# A helical minibinder against a bacterial tetratricopeptide repeat protein

The starting design is a 69-residue minibinder with three helices, modelled against a largely helical site on a bacterial tetratricopeptide repeat protein.

Target sequence: MAKQDDPDWWTTAIGLEAQGKLGAAEKVIRRALDPQGEPSSAQIAYLYELRCRRLAKEGRFEEARAAAETGYSFMCEYASGATSGCEGIALSQEANLYRKTLDKALRQAEAKAVPRVKRKLT

Starting design: MFENLTKEEKEHLAAIKEAYKSNPENFEDNPAARRAIVELVRLRFGGAPDPEEYREYLKAFKEYFEANQ

This is the structural model for those sequences.
């Protein structure tokens, strides 16, 4: 379905993310983007953000970092399409925040995955 | 939502504001604004908004920006 004809895919994905169903949210976005000829790079970046968070939740941190970098590349591509200087500054700042936010989330998830025993002498 | 924001929260708010200023008529469909709203909510409230909450935040942002225009 085209994005303009079915705006529910965005709110459906948000709702699934709010329920912690990251894989289901990822599928909803992927399915919505497949029939469109013109998905925005920012919409693709949201797909990779959800993938990154899901992979981190599964403890697959190297794959999660790769997803975050891919999403960052799409955010940068979106920012490069800005139509004004003010828009360009804001979108570039948002791309930097995208990368920074996911890096922080990954570092926090990695810290929680480290067993307490490893922090002792043994 | 609009008071005592952290630096990161202020940066997301600035992106949402710029999306509104650039094209107010397309604000609800702006992909960067959508992401920034979700991230600001996640930082403020500890999780992504549900769809009804998201719609309420959209309205609150529009009203806030219009009042501070």
């Amino acid at each position: 379905m085209a994005k303009q004809d079915d705006p529910d895919w965005w709110t459906t994905a948000i709702g699934l993310e709010a329920q912690g169903k990251l894989g289901a949210a990822e599928k909803v976005i992927r399915r919505a983007l497949d029939p469109q000829g013109e998905p925005s790079s920012a919409q693709i970046a949201y797909l990779y953000e959800l993938r990154c968070r899901r992979l981190a939740k599964e403890g697959r941190f190297e794959e999660a970092r790769a997803a975050a970098e891919t999403g960052y590349s799409f955010m940068c591509e979106y920012a490069s399409g800005a139509t004004s200087g003010c828009e360009g500054i804001a979108l570039s700042q948002e791309a930097n925040l995208y990368r920074k936010t996911l890096d922080k989330a990954l570092r926090q998830a990695e810290a929680k995955a480290v067993p307490r025993v490893k922090r002792k002498l043994t | 939502m609009f008071e005592n924001l952290t630096k990161e929260e202020k940066e997301h708010l600035a992106a949402i504001k710029e999306a509104y200023k650039s094209n107010p008529e397309n604000f609800e469909d702006n992909p960067a604004a959508r992401r920034a709203i979700v991230e600001l909510v996640r930082l403020r409230f500890g999780g992504a908004p549900d769809p009804e909450e998201y719609r309420e935040y959209l309205k609150a942002f529009k009203e806030y920006f219009e009042a501070n225009q």

Binder helix 1 lies along the target stretch from Cys86 to Leu97. Helix 2 crosses a charged patch, where binder Arg35 pairs with target Glu49 and Glu94, and binder Arg42 with target Glu17 and Glu49. The following loop and helix 3 cover target Thr11, Ile14 and their neighbours.

All structures and effects described here come from computation, and none from experiment. Each round changes the best design so far, called the template.

## Round 1: E8F and R42L

Binder Glu8, in helix 1, grazes target Leu97 and Lys100. Binder Arg42, in helix 2, forms salt bridges with target Glu17 and Glu49, close to the like charge of Arg53. For the E8F/R42L variant, predicted affinity relative to the template falls.

The variant has no reliable placement on the target. Leucine cannot pair with the glutamates, a plausible cost, though the two changes cannot be separated.

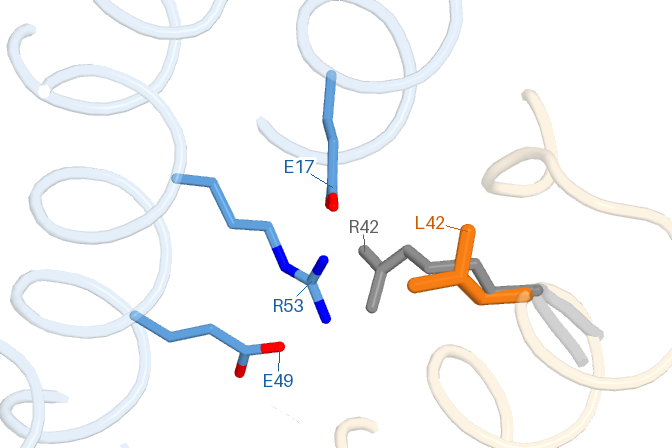
R42L overlaid on the template's pose, with the old side chain gray, the new one orange and target Glu17, Glu49 and Arg53 blue. Throughout, dashed lines are the polar contacts of just the one model drawn; the text goes by what most predictions agree on, which may be fewer bonds.

## Round 2: E39R

Binder Glu39, in helix 2, pairs with target Arg53 but sits near the negative charge of target Glu49. E39R is a predicted regression from the template.

No dependable pose emerges. The reversal may simply trade one repulsion for another, placing an arginine among binder Arg35, binder Arg42 and target Arg53.

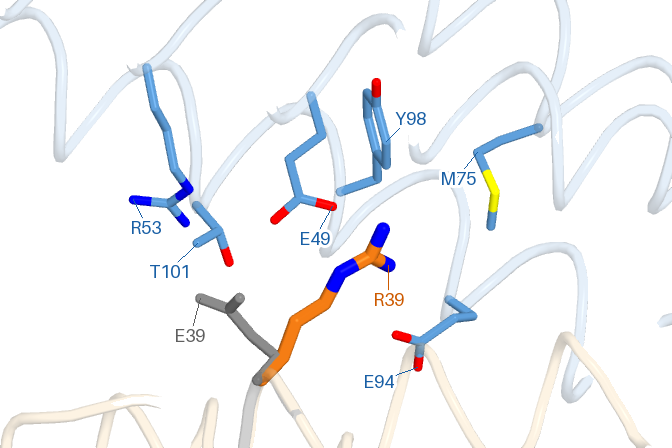
E39R overlaid on the template's pose, near target Glu49, Arg53 and Tyr98.

## Round 3: R34Y and A48F

Binder Arg34, in helix 2, rests against target Trp10, and binder Ala48, in the loop after it, against target Glu17 and Ala18. Predicted binding after R34Y and A48F is weaker.

The modelled complex is uncertain. A phenyl ring may be too large for the alanine's place, but the tyrosine could also be responsible.

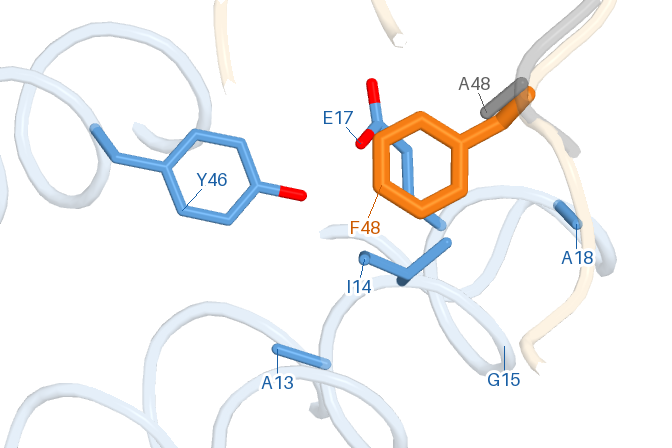
A48F overlaid on the template's pose, near target Ile14, Glu17 and Ala18.

## Round 4: D29Y and R34Y

Binder Asp29, in the loop before helix 2, has no steady target contact, while binder Arg34 lies on target Trp10. With D29Y and R34Y, predicted affinity falls below the template's.

The binder's position is unresolved. Both variants carrying Tyr34 lose ground, hinting that a rigid ring suits this spot less than a flexible chain, although R34Y is never tested alone.

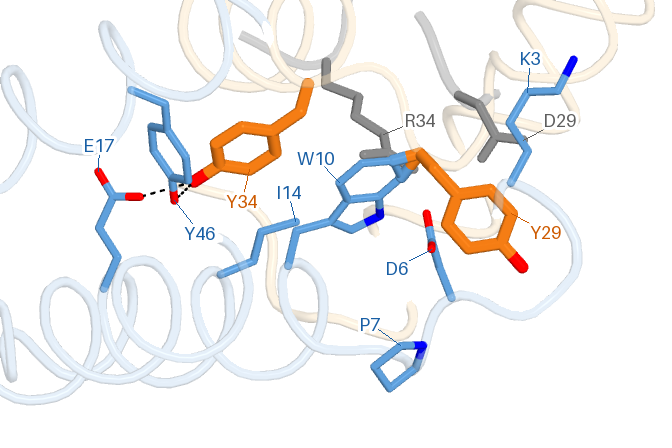
R34Y and D29Y, with target residues including Trp10, Ile14 and Tyr46.

## Round 5: F65Y

Binder Phe65, in helix 3, makes no lasting contact with the target. F65Y is computed to be a step back from the template.

No trustworthy pose results, and contacts do not explain the loss. The added hydroxyl might disturb the binder's own packing.

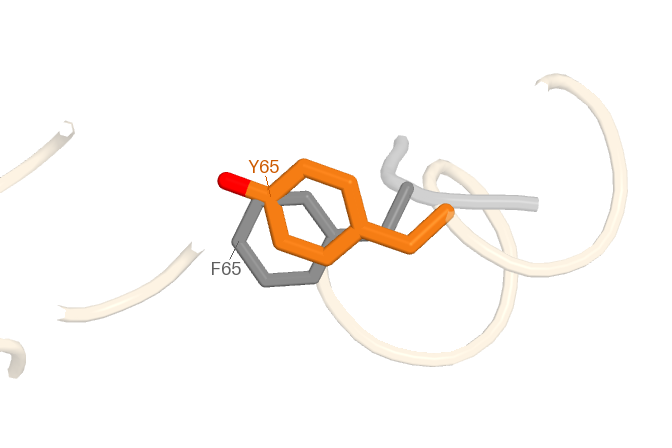
F65Y, with no target residue close enough to draw.

## Round 6: L43M

Binder Leu43, in helix 2, has no consistent partner on the target. Binding after L43M is predicted to be weaker.

The variant cannot be placed with confidence, and the contacts offer no reason why this mild hydrophobic swap costs anything here.

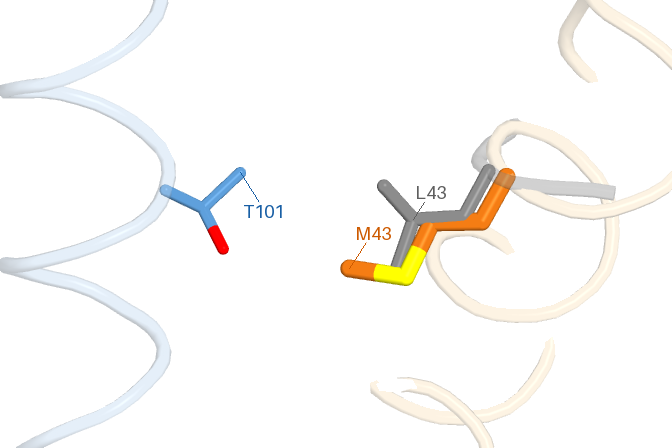
L43M beside target Thr101.

## Round 7: E11K and R42H

Binder Glu11, in helix 1, lies against target Gln93 and Leu97, and binder Arg42 bridges target Glu17 and Glu49. For the E11K/R42H variant, modelled affinity drops relative to the template.

Its docking is uncertain. Histidine is shorter than arginine and mostly neutral, so it probably cannot keep those salt bridges. The charge reversal at position 11 may also contribute.

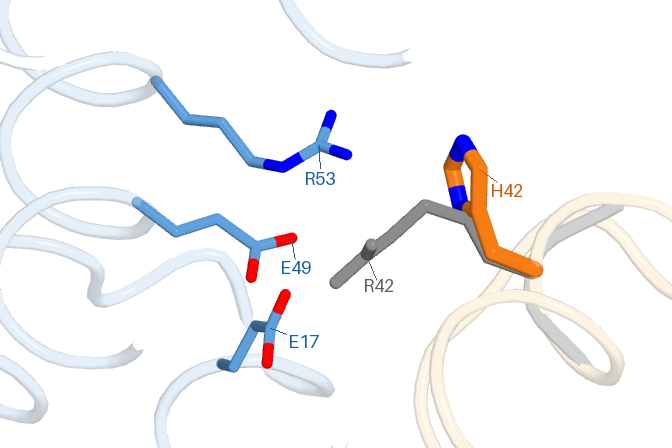
R42H overlaid on the template's pose, near target Glu17, Glu49 and Arg53.

## Round 8: A15V and D29E

Binder Ala15, in helix 1, touches target Glu94, and binder Asp29 has no regular contact. Together, A15V and D29E are a large predicted improvement on the template.

Val15 reaches target Ala90 and Leu91 as well as Glu94, while Glu29 finds no steady partner. Binder Arg35 loses its contact with target Met75, and binder Arg42 its bridge to target Glu49. Better filling of a small hydrophobic patch by valine is the likely explanation, though neither change is isolated. Both carry forward into the new template.

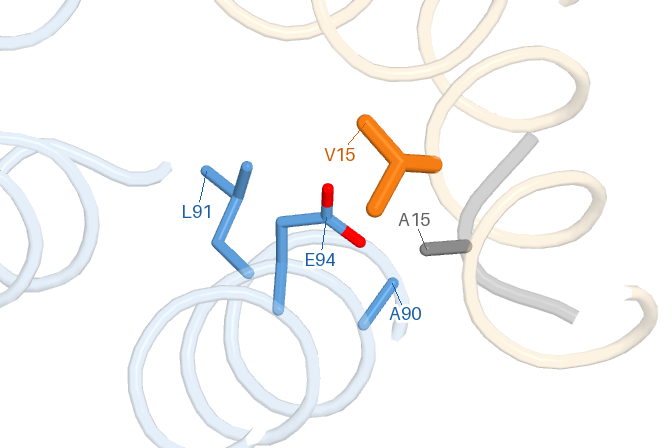
A15V beside target Ala90, Leu91 and Glu94.

## Round 9: A33L and L43M

Binder Ala33 and Leu43 both sit in helix 2 without steady target contacts. Predicted binding after A33L and L43M is much weaker.

No reliable complex is obtained. With no direct contact to lose, an indirect effect on how the helix sits is possible.

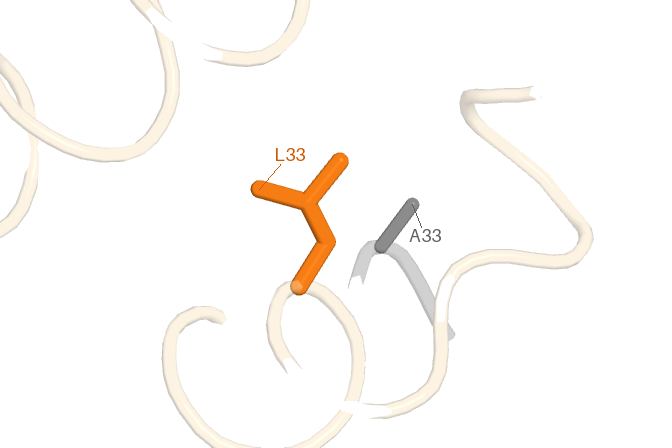
A33L, with no target residue within drawing range.

## Round 10: L43M

L43M is now made alone on the template carrying Val15 and Glu29, where binder Leu43 still lacks a steady target contact. For this variant, predicted affinity rises sharply.

Met43 meets target Leu97, and binder Arg35 gains a contact with target Tyr46. Methionine's longer, flexible chain can plausibly reach a surface that leucine misses. The same change loses in round 6, so its benefit appears to depend on the round 8 changes. The comparison also points to A33L as the liability in round 9. Met43 joins the template.

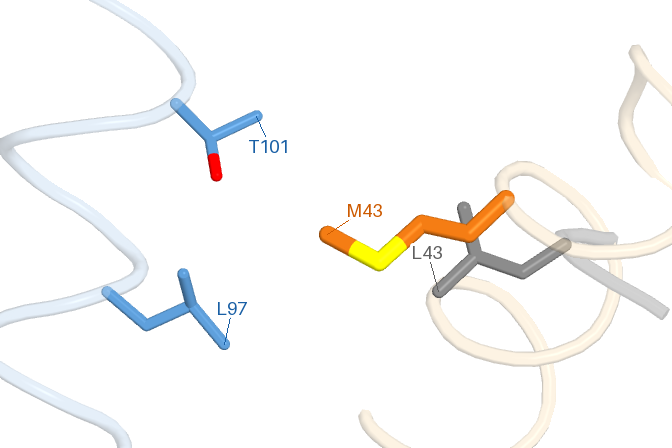
L43M beside target Leu97 and Thr101.

## Round 11: E39R and E66K

In this template, binder Glu39 sits near the like charge of target Glu49, and binder Glu66, in helix 3, has no stable contact. The E39R/E66K pair is a large predicted regression.

The pose is poorly defined. Both changes turn negative charges positive, and their effects cannot be separated here.

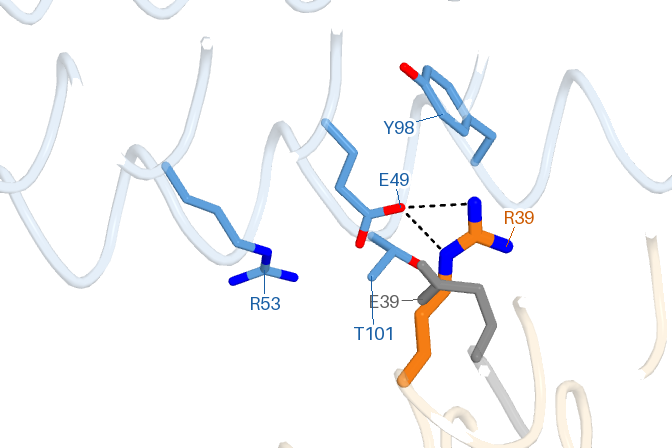
E39R near target Glu49, Arg53, Tyr98 and Thr101.

## Round 12: E39R

Binder Glu39, next to target Glu49, is now the only residue changed. Binding after E39R is predicted to be much weaker.

Arg39 does form a salt bridge with target Glu49 and leans on Tyr98, but the pose shifts. Binder Glu8 leaves target Leu97 for a salt bridge with Lys104, binder Glu11 moves from target Gln93 to Leu97, and binder His12 loses its hydrogen bond to target Glu94. Arginine here seems to unsettle the wider interface, outweighing an attractive local pairing.

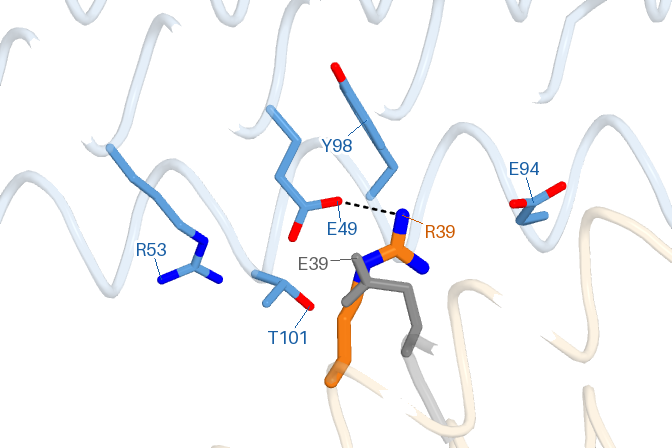
E39R near target Glu49, Arg53, Glu94 and Tyr98.

## Round 13: R34K and A48L

Binder Arg34 contacts target Trp10, and binder Ala48 contacts target Glu17 and Ala18. For the R34K/A48L variant, predicted affinity falls steeply.

Lys34 stays on target Trp10, and Leu48 adds target Ile14 to the alanine's partners. Binder Glu11 and Pro31 also gain contacts, but binder Arg35, Met43 and Pro51 lose target Tyr46, Leu97 and Gly15, respectively. As in round 3, bulk at position 48 may wedge the surfaces apart, though position 34 changes in both cases.

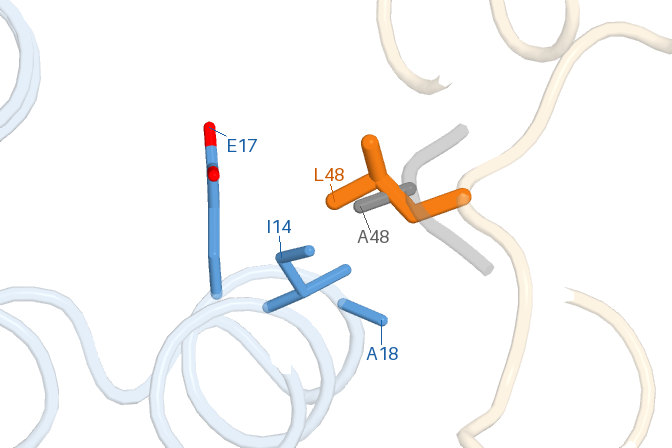
A48L beside target Ile14, Glu17 and Ala18.

## Round 14: E39R and F65Y

Binder Glu39 neighbours target Glu49, while binder Phe65 lies away from the target. Combining E39R and F65Y gives a large computed regression from the template.

No convincing placement is found. Each change has already lost alone, and E39R could account for a drop of this kind by itself.

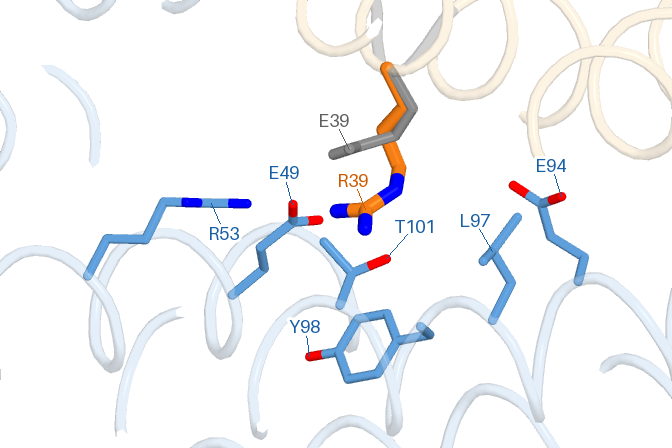
E39R overlaid on the template's pose, near target Glu49, Arg53 and Tyr98.

## Round 15: P31G

Binder Pro31, at the start of helix 2, sits against target Ser40 and Gln43. Predicted binding after P31G is far weaker.

The model no longer settles on a clear pose. Glycine removes the ring's contact surface and loosens the backbone, and either effect could matter.

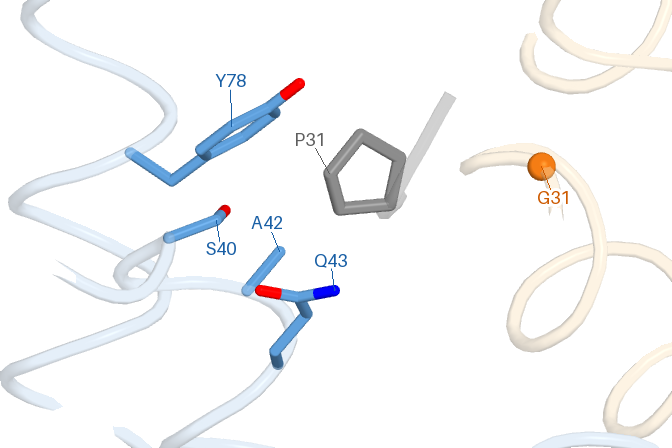
P31G overlaid on the template's pose, near target Ser40, Ala42, Gln43 and Tyr78.

## Round 16: E18R and R55S

Binder Glu18, in helix 1, lies against target Cys86 and Glu87. Binder Arg55, in helix 3, only brushes target Asp8 and Thr11. With E18R and R55S, expected affinity falls far below the template's.

Arg18 touches target Ala90 without pairing with Glu87, and Ser55 has no steady contact. Binder Glu8 loses target Leu97, binder Glu11 trades target Gln93 for Leu97, and the hydrogen bond from binder His12 to target Glu94 disappears. Binder Pro31 gains target Ala42, and binder Arg35 a hydrogen bond to target Thr101. The disturbed helix 1 contacts may explain the loss, but either change could be the cause.

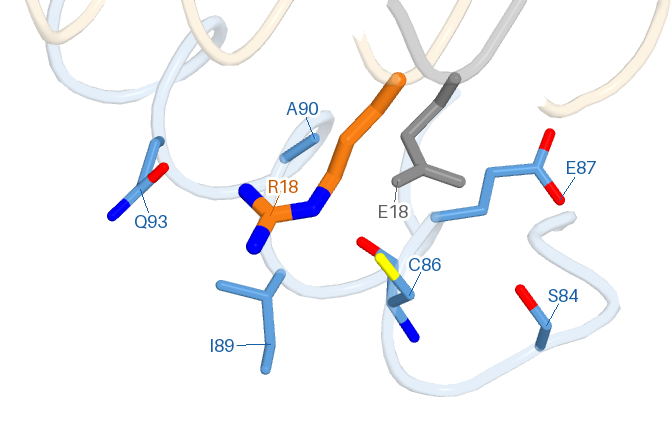
E18R near target Cys86, Glu87 and Ala90.

## Round 17: E18V and R42F

Binder Glu18 touches target Cys86 and Glu87, and binder Arg42 pairs with target Glu17 and Glu49. The E18V/R42F variant is a large predicted regression.

Its position on the target is uncertain. Phenylalanine, like leucine and histidine before it, offers the glutamates no firm positive charge, although Arg42 is never replaced alone.

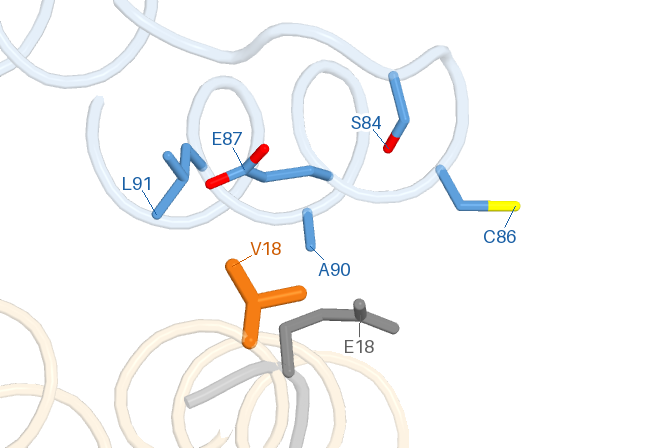
E18V near target Cys86, Glu87, Ala90 and Leu91.

## The final design and what the target wants

The best design is the round 10 template, carrying A15V, D29E and L43M. It is predicted to bind far better than the start, with a confidently modelled interface.

Final design: MFENLTKEEKEHLAVIKEAYKSNPENFEENPAARRAIVELVRMRFGGAPDPEEYREYLKAFKEYFEANQ

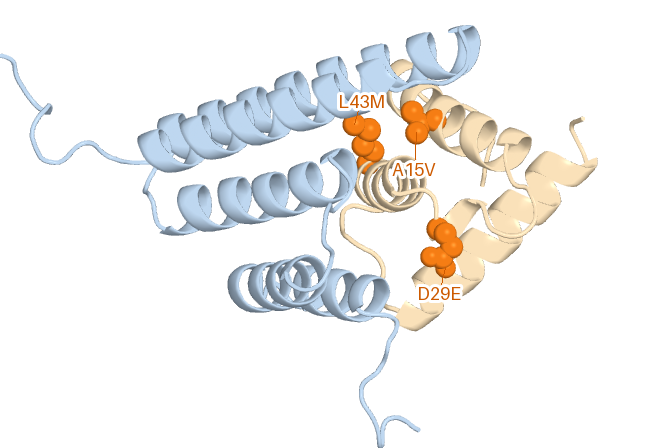
The final complex, with the target pale blue, the binder pale orange and the side chains that differ from the start as orange spheres.

The predictions favor modest hydrophobic additions facing the target helix that carries Ala90, Leu91 and Leu97. These are a valine at binder position 15, introduced alongside Glu29, and a methionine at 43, which helps only with that pair present. Nearby, binder His12 keeps its hydrogen bond to target Glu94.

In the centre, the preferred models retain long, positive side chains at binder positions 35 and 42, paired with target Glu17, Glu49 and Glu94. Binder Pro31 holds against target Ser40 and Gln43, while binder Arg34, Val38 and Tyr54 cover the patch around target Trp10 and Ile14.

The predictions most clearly disfavor arginine at binder position 39, despite the nearby target Glu49, along with glycine at 31, leucine at 33 and tyrosine at 65. On the weaker evidence of paired changes, they also favor keeping binder Glu18, Arg34 and Arg42, and a small side chain at 48.